An arginine, with its long greasy stem and positively charged tip, offers a binder two kinds of chemistry at once. Several lie along the strands of our target, fumarate reductase, and the binder that meets them is a 118-residue nanobody.

Target sequence: MLRTTSEFTSERSPCGKVSDGRRHREDDDEGLVIDDLTFACGCRRTRHAFHDGSVRNRTIRHDGKVLTDEHSGDHEA

Starting nanobody: QVKLEESGGGLVQAGGSLRLSCAASGSTSRIYEMGWFRQAPGKEREFVADIQLGDGNTYYADSVKGRFTIYRDNYKNTVYLQMNSLKPEDTAVYYCNAYVLRLMRQYWGQGTQVTVSS

Here is the predicted structure of the unmutated complex.
């Protein structure tokens, strides 16, 4: 399992503002990949690739509203 | 489902200290990180601090580094924000946040008011 956390600057957040933030990434080398951005404004952008090859992408505004939630392939059982 | 309950807000003089608490209940074993955001009147909500519960890594906004400390207790479902050297600019409603990474869900408390008088 590879797990990293890093900081980023000046990326456009789900609410439209340019914001700094943090990135968390996990990769188990077996098909699970998590790539999660947490913006300073409280917004999040997350991509999960699952072992079955499906991918889920979600963006969440800082007030908790889910702006997009897209899942290709099979859902989690 | 995660429920968050903040406490510890109040009125304090500039230069003073205050400790906020956030207790999580419900399905708490999957919480990846907990933290604090704040919103002053007429301003947007901004990040203050968080802690990753698995490895204990902490992160702070530049405006609070060296003055605020986030930590968790032995019970793991409660985080604290120790706020020292408070300034009038720290006046805001402080919101607790919990994030469950695997579910891509975040949870917010109802907020606690912190007022720093000069």
């Amino acid at each position: 399992m590879l797990r990293t956390t890093s900081e980023f600057t000046s990326e456009r957040s789900p609410c439209g503002k340019v914001s700094d933030g943090r990135r968390h990434r996990e990769d188990d080398d077996e098909g699970l990949v998590i790539d999660d951005l947490t913006f300073a404004c409280g917004c999040r952008r997350t991509r999960h690739a699952f072992h079955d090859g499906s991918v889920r992408n979600r963006t969440i505004r800082h007030d908790g509203k889910v702006l997009t939630d897209e899942h290709s392939g099979d859902h989690e059982a | 489902q995660v429920k968050l309950e903040e406490s510890g807000g109040g009125l304090v003089q500039a230069g003073g200290s205050l400790r906020l608490s956030c207790a999580a209940s419900g399905s708490t074993s999957r919480i990846y990180e907990m933290g604090w955001f704040r919103q002053a009147p007429g301003k947007e909500r901004e990040f203050v601090a968080d802690i990753q519960l698995g490895d204990g890594n902490t992160y702070y906004a530049d405006s609070v580094k060296g003055r605020f400390t986030i930590y968790r207790d032995n019970y793991k479902n409660t985080v604290y924000l120790q706020m020292n050297s408070l300034k009038p600019e720290d006046t805001a409603v402080y919101y607790c946040n919990a994030y469950v990474l695997r579910l891509m869900r975040q949870y917010w408390g109802q907020g606690t008011q912190v007022t720093v008088s000069s």

Every structure and outcome here comes from a model, with nothing measured at the bench. Positions run sequentially along each chain, not by an antibody numbering scheme. Each candidate makes substitutions in the template, the best nanobody so far, and is compared with it.

The starting design cannot be placed reliably on the target, so its Y59, in CDR2, has no known partners. What follows from Y to L at position 59?

Prediction: The candidate ranks far better and becomes the template. It now settles into a pose, with L59 against the target's T38 and A40. A compact hydrophobic side chain probably suits these small neighbors.

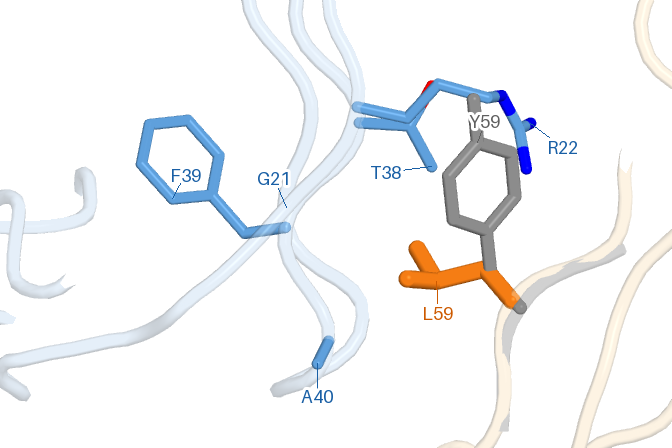
Y to L at position 59 near target R22, T38 and A40, with the old binder laid onto the new pose, the old side chain gray, the new one orange and target residues blue. In every panel, a dashed line is a polar contact in that particular model; a bond that most other predictions lack is treated as absent in the text.

In CDR3, Y99 rests on the target's R44 and hydrogen-bonds to T46. What does Y to F at position 99, removing the hydroxyl, do?

Prediction: The substitution is tolerated, ranking about level, and the template stays. The pose changes, however, and F99 lies against target F50 and R56. We therefore cannot conclude that the hydroxyl is dispensable in the original pose.

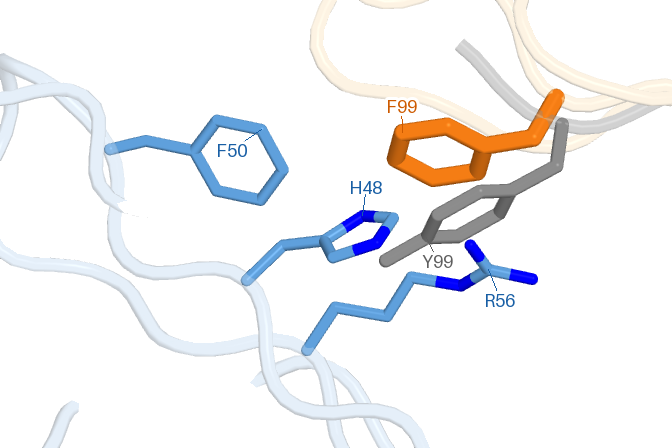
Y to F at position 99 near target H48, F50 and R56, with the old binder laid onto the new pose.

The binder's L59 sits against target T38 and A40. How does L to F at position 59 fare?

Prediction: Predicted binding is weaker, and leucine stays. The ring contacts target G21 and R22 instead, perhaps because it is too bulky to sit where leucine does.

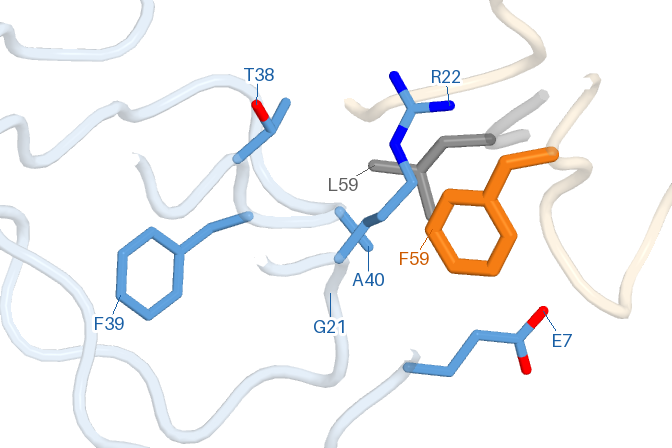
L to F at position 59, with target G21, R22, T38 and A40.

In CDR2, D50 forms a salt bridge with the target's R22, while D55 grazes T5. What if we combine D to E at position 50 with D to W at position 55?

Prediction: The pair ranks worse and is dropped. In a different pose, E50 bridges to target R44 and R58, and W55 leans on H24. Either substitution could be responsible, but new salt bridges clearly do not guarantee a higher rank.

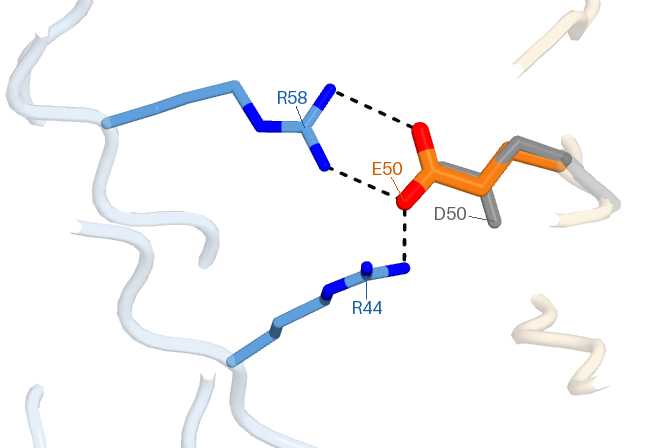
D to E at position 50 near target R44 and R58, with the old binder laid onto the new pose.

Q52, also in CDR2, lies along the target's R22. What comes of Q to S at position 52?

Prediction: The substitution is expected to diminish binding, so the template is unchanged. S52 keeps no lasting contact with the target, probably because serine is too short to reach the arginine.

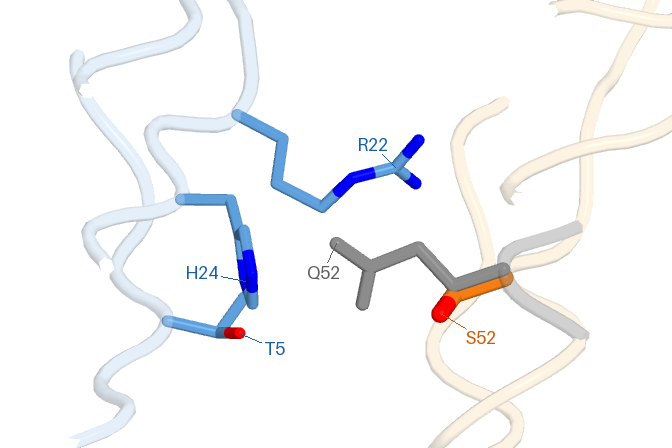
Q to S at position 52, with target T5, R22 and H24.

Return to the binder's Y99, which touches target R44 and T46. How does the model treat Y to R at position 99?

Prediction: It is strongly disfavored by the calculation and is discarded. No reliable pose remains. The aromatic ring is gone, and a positive charge beside the target's R44 may add repulsion.

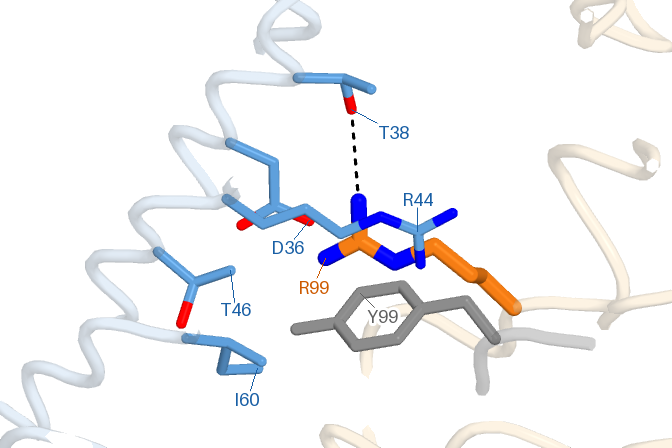
Y to R at position 99, with target D36, R44, T46 and I60.

E33, in CDR1, forms salt bridges with target R22 and R44. What happens when E to R at position 33 joins Y to R at position 99, replacing the tyrosine that meets R44 and T46?

Prediction: This candidate ranks far worse and is set aside, again without a dependable pose. Because R99 alone has that effect, we learn nothing separate about reversing the charge at position 33.

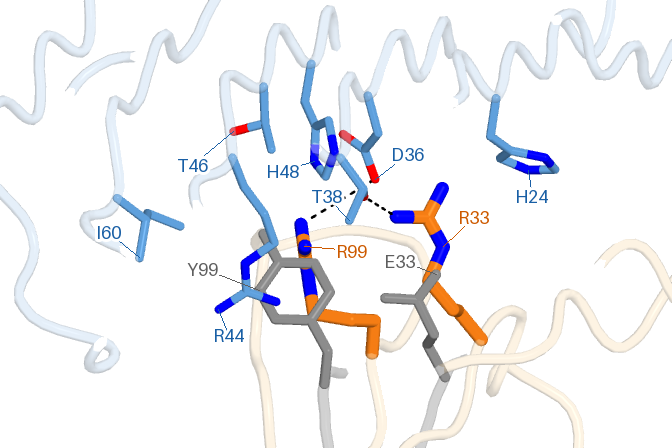
Y to R at position 99 and E to R at position 33, with target D36, T38, R44 and T46.

R102, in CDR3, only brushes the target's H48. Does R to K at position 102, which keeps the charge, matter?

Prediction: Binding is computed to be weaker, and arginine stays. K102 lightly touches target I34 and H48, while the binder's L59 picks up R22. These contacts do not explain the decline.

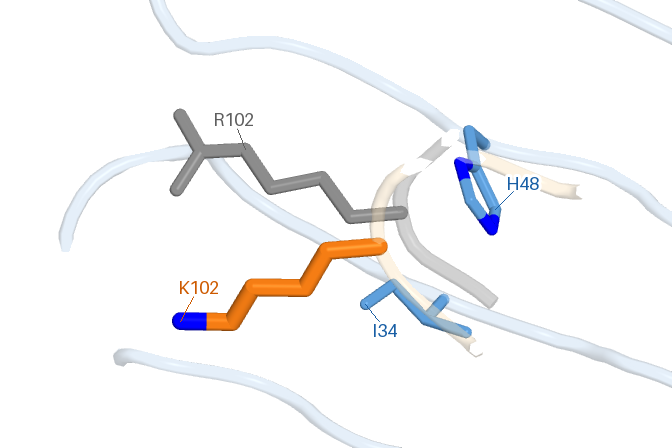
R to K at position 102, with target I34 and H48.

The template's E33 still pairs with target R22 and R44. What about E to I at position 33, exchanging the acid for a hydrocarbon?

Prediction: The substitution is predicted to boost binding greatly, and this is the new template. I33 makes only glancing contact with target R22, T38 and R44, too little to account for the gain. One possibility is that burying the glutamate costs more in lost water interactions than its salt bridges repay.

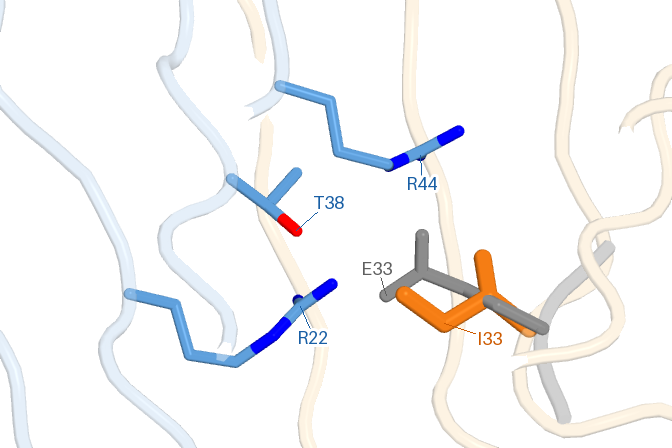
E to I at position 33, with target R22, T38 and R44.

The binder's Y99 continues to lie on target R44 and bond to T46. How does Y to I at position 99 turn out?

Prediction: It is predicted to be severely damaging and is not kept. The model can no longer place the binder with confidence. With phenylalanine tolerated but neither arginine nor isoleucine, the position seems to need an aromatic ring.

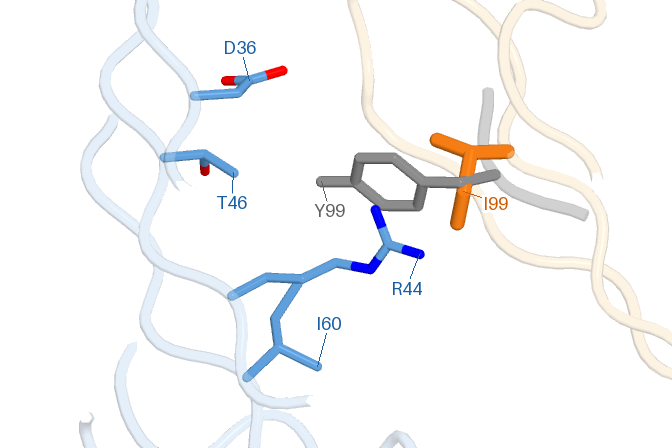
Y to I at position 99, with target D36, R44, T46 and I60.

M104, in CDR3, nestles among target T46, R47, H48, R56 and R58, with a backbone hydrogen bond to R58. What is the effect of M to Y at position 104?

Prediction: The candidate ranks far worse, so methionine remains. Y104 retains R56, R58 and the backbone bond and adds a hydrogen bond to H48, but loses T46 and R47. Elsewhere, the binder's N57 and Q106 gain contacts, while F37 loses target H62, E44 loses R61, and Y99 loses its bond to T46. A rigid ring probably shifts the interface where flexible methionine molds to it.

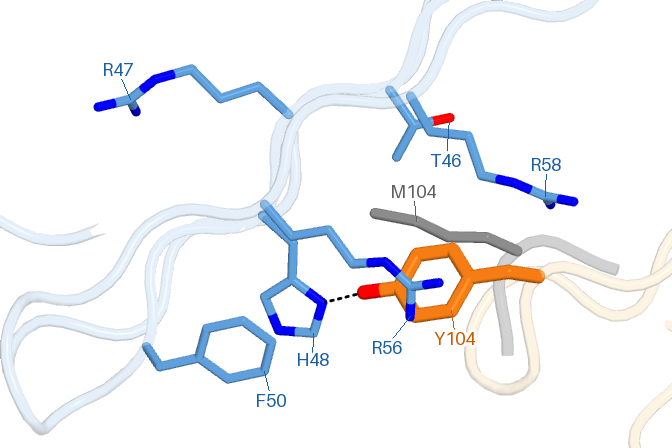
M to Y at position 104, with target T46, R47, H48, R56 and R58.

The binder's I33 skims target R22, T38 and R44, and L59 now covers G21, R22, T38 and A40. What results from I to W at position 33 with L to G at position 59?

Prediction: The calculation heavily disfavors the pair, which is dropped. No trustworthy pose emerges. Tryptophan may crowd the arginines, or glycine may leave a gap, and this candidate cannot separate the two.

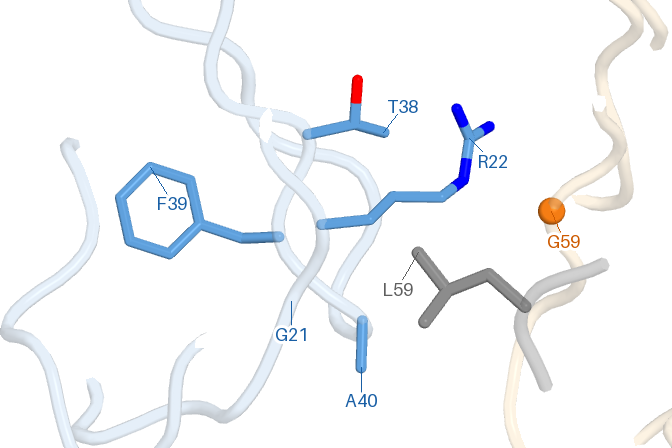
L to G at position 59, with target G21, R22, T38 and A40.

Consider the binder's L59 alone, spanning target G21, R22, T38 and A40. Where does L to V at position 59 lead?

Prediction: Predicted binding is much weaker, and the template stands. The binder has no settled placement. Valine is also hydrophobic, but it is shorter and branches nearer the backbone, so it probably cannot span the patch.

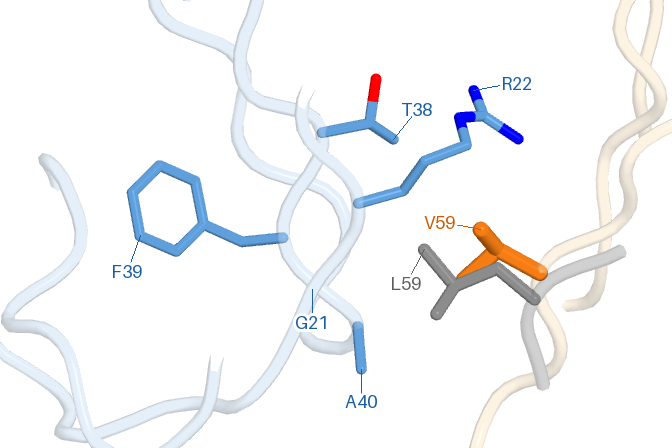
L to V at position 59, with target G21, R22, T38 and A40.

G54, in CDR2, has no stable target contact, whereas L59 has that same patch. How do G to S at position 54 and L to Y at position 59 perform together?

Prediction: They rank far worse and are not retained. S54 stays clear of the target, while Y59 meets E7 and R22, leaving T38 and A40. The binder's Y32 gains a hydrogen bond to target H24, its E44 trades R61 for K17, and its F37 and F47 lose H62 and G42. This fits the earlier trouble with rings at position 59, although serine may contribute.

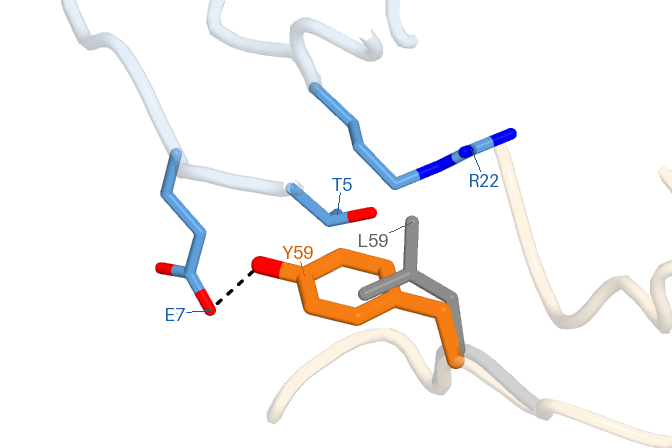
L to Y at position 59 near target T5, E7 and R22, with the old binder laid onto the new pose.

Y32, in CDR1, leans on the target's H24, and L59 holds G21, R22, T38 and A40. What do Y to M at position 32 and L to W at position 59 bring?

Prediction: The combination is predicted to be highly damaging, and the template is kept. M32 just reaches target E26, and W59 lies against E7 and R22. The binder's F47 and Q52 gain contacts, but F37 loses target H62, and E44 exchanges R61 and H62 for K17. The resemblance to the previous candidate points toward the large ring, without proving it responsible.

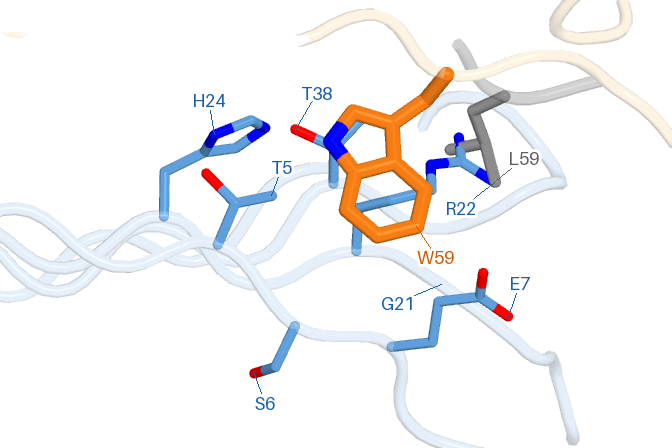
L to W at position 59, with target E7, G21, R22 and T38.

The binder's Y32 touches target H24, and its Q52 hydrogen-bonds to that histidine while lying along R22. What should we expect from Y to S at position 32 with Q to L at position 52?

Prediction: The pair is predicted to be advantageous and becomes the template. S32 has no persistent target contact, while L52 fits against T5, R22 and H24. The binder's N57 gains target T5 and its Y99 gains I60, though L59 lets go of A40. Leucine may cover this surface better than glutamine, perhaps using room freed by serine, but neither substitution can take the credit alone.

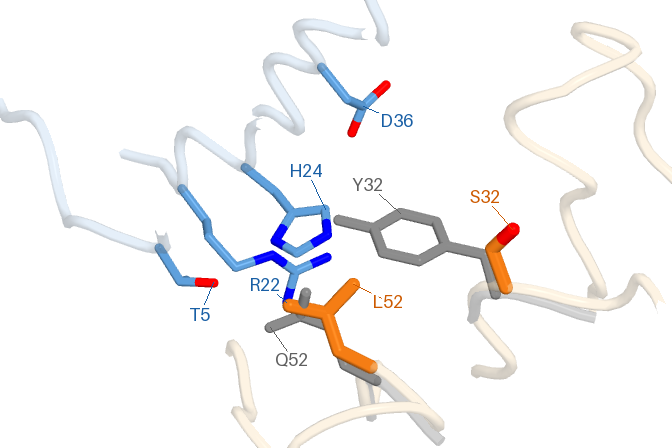
Q to L at position 52 and Y to S at position 32, with target T5, R22 and H24.

This candidate is the best overall. It carries S32, I33, L52 and L59, ranks far better than the start, and has a confidently predicted interface.

Final nanobody: QVKLEESGGGLVQAGGSLRLSCAASGSTSRISIMGWFRQAPGKEREFVADILLGDGNTLYADSVKGRFTIYRDNYKNTVYLQMNSLKPEDTAVYYCNAYVLRLMRQYWGQGTQVTVSS

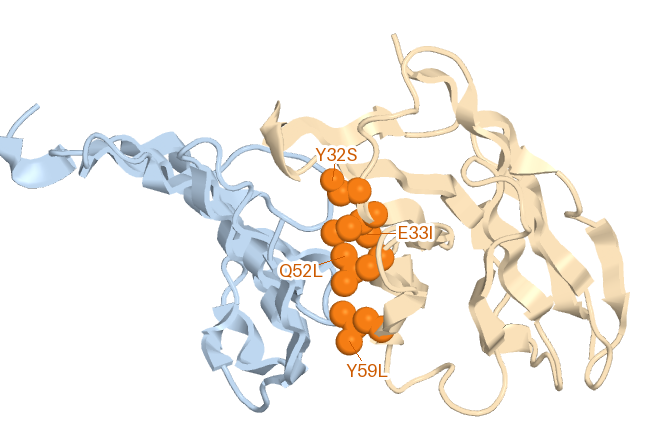
The whole final complex, with the target pale blue, the binder pale orange and side chains that differ from the start as orange spheres.

What, then, does this target want? Around its R22, the predictions favor mid-sized hydrophobic side chains: leucine at binder position 59, isoleucine rather than glutamate at 33, and leucine at 52 when paired with serine at 32. The binder's D50 still supplies a salt bridge to that arginine, and D55 and N57 meet target T5.

In CDR3, they favor an aromatic ring at 99, where tyrosine meets target R44, T46 and I60, and flexible methionine at 104, between T46 and R58. Arginine is preferred to lysine at 102 and ends up paired with target D28. The binder's L101 and Q106, and framework residues F37, E44 and F47, also contact the target but are never varied.

The calculations argue against rings or shorter side chains at binder position 59, serine at 52, arginine or isoleucine at 99, and tyrosine at 104. Although the site is rich in arginine, the predictions favor a good fit in shape over simply collecting salt bridges.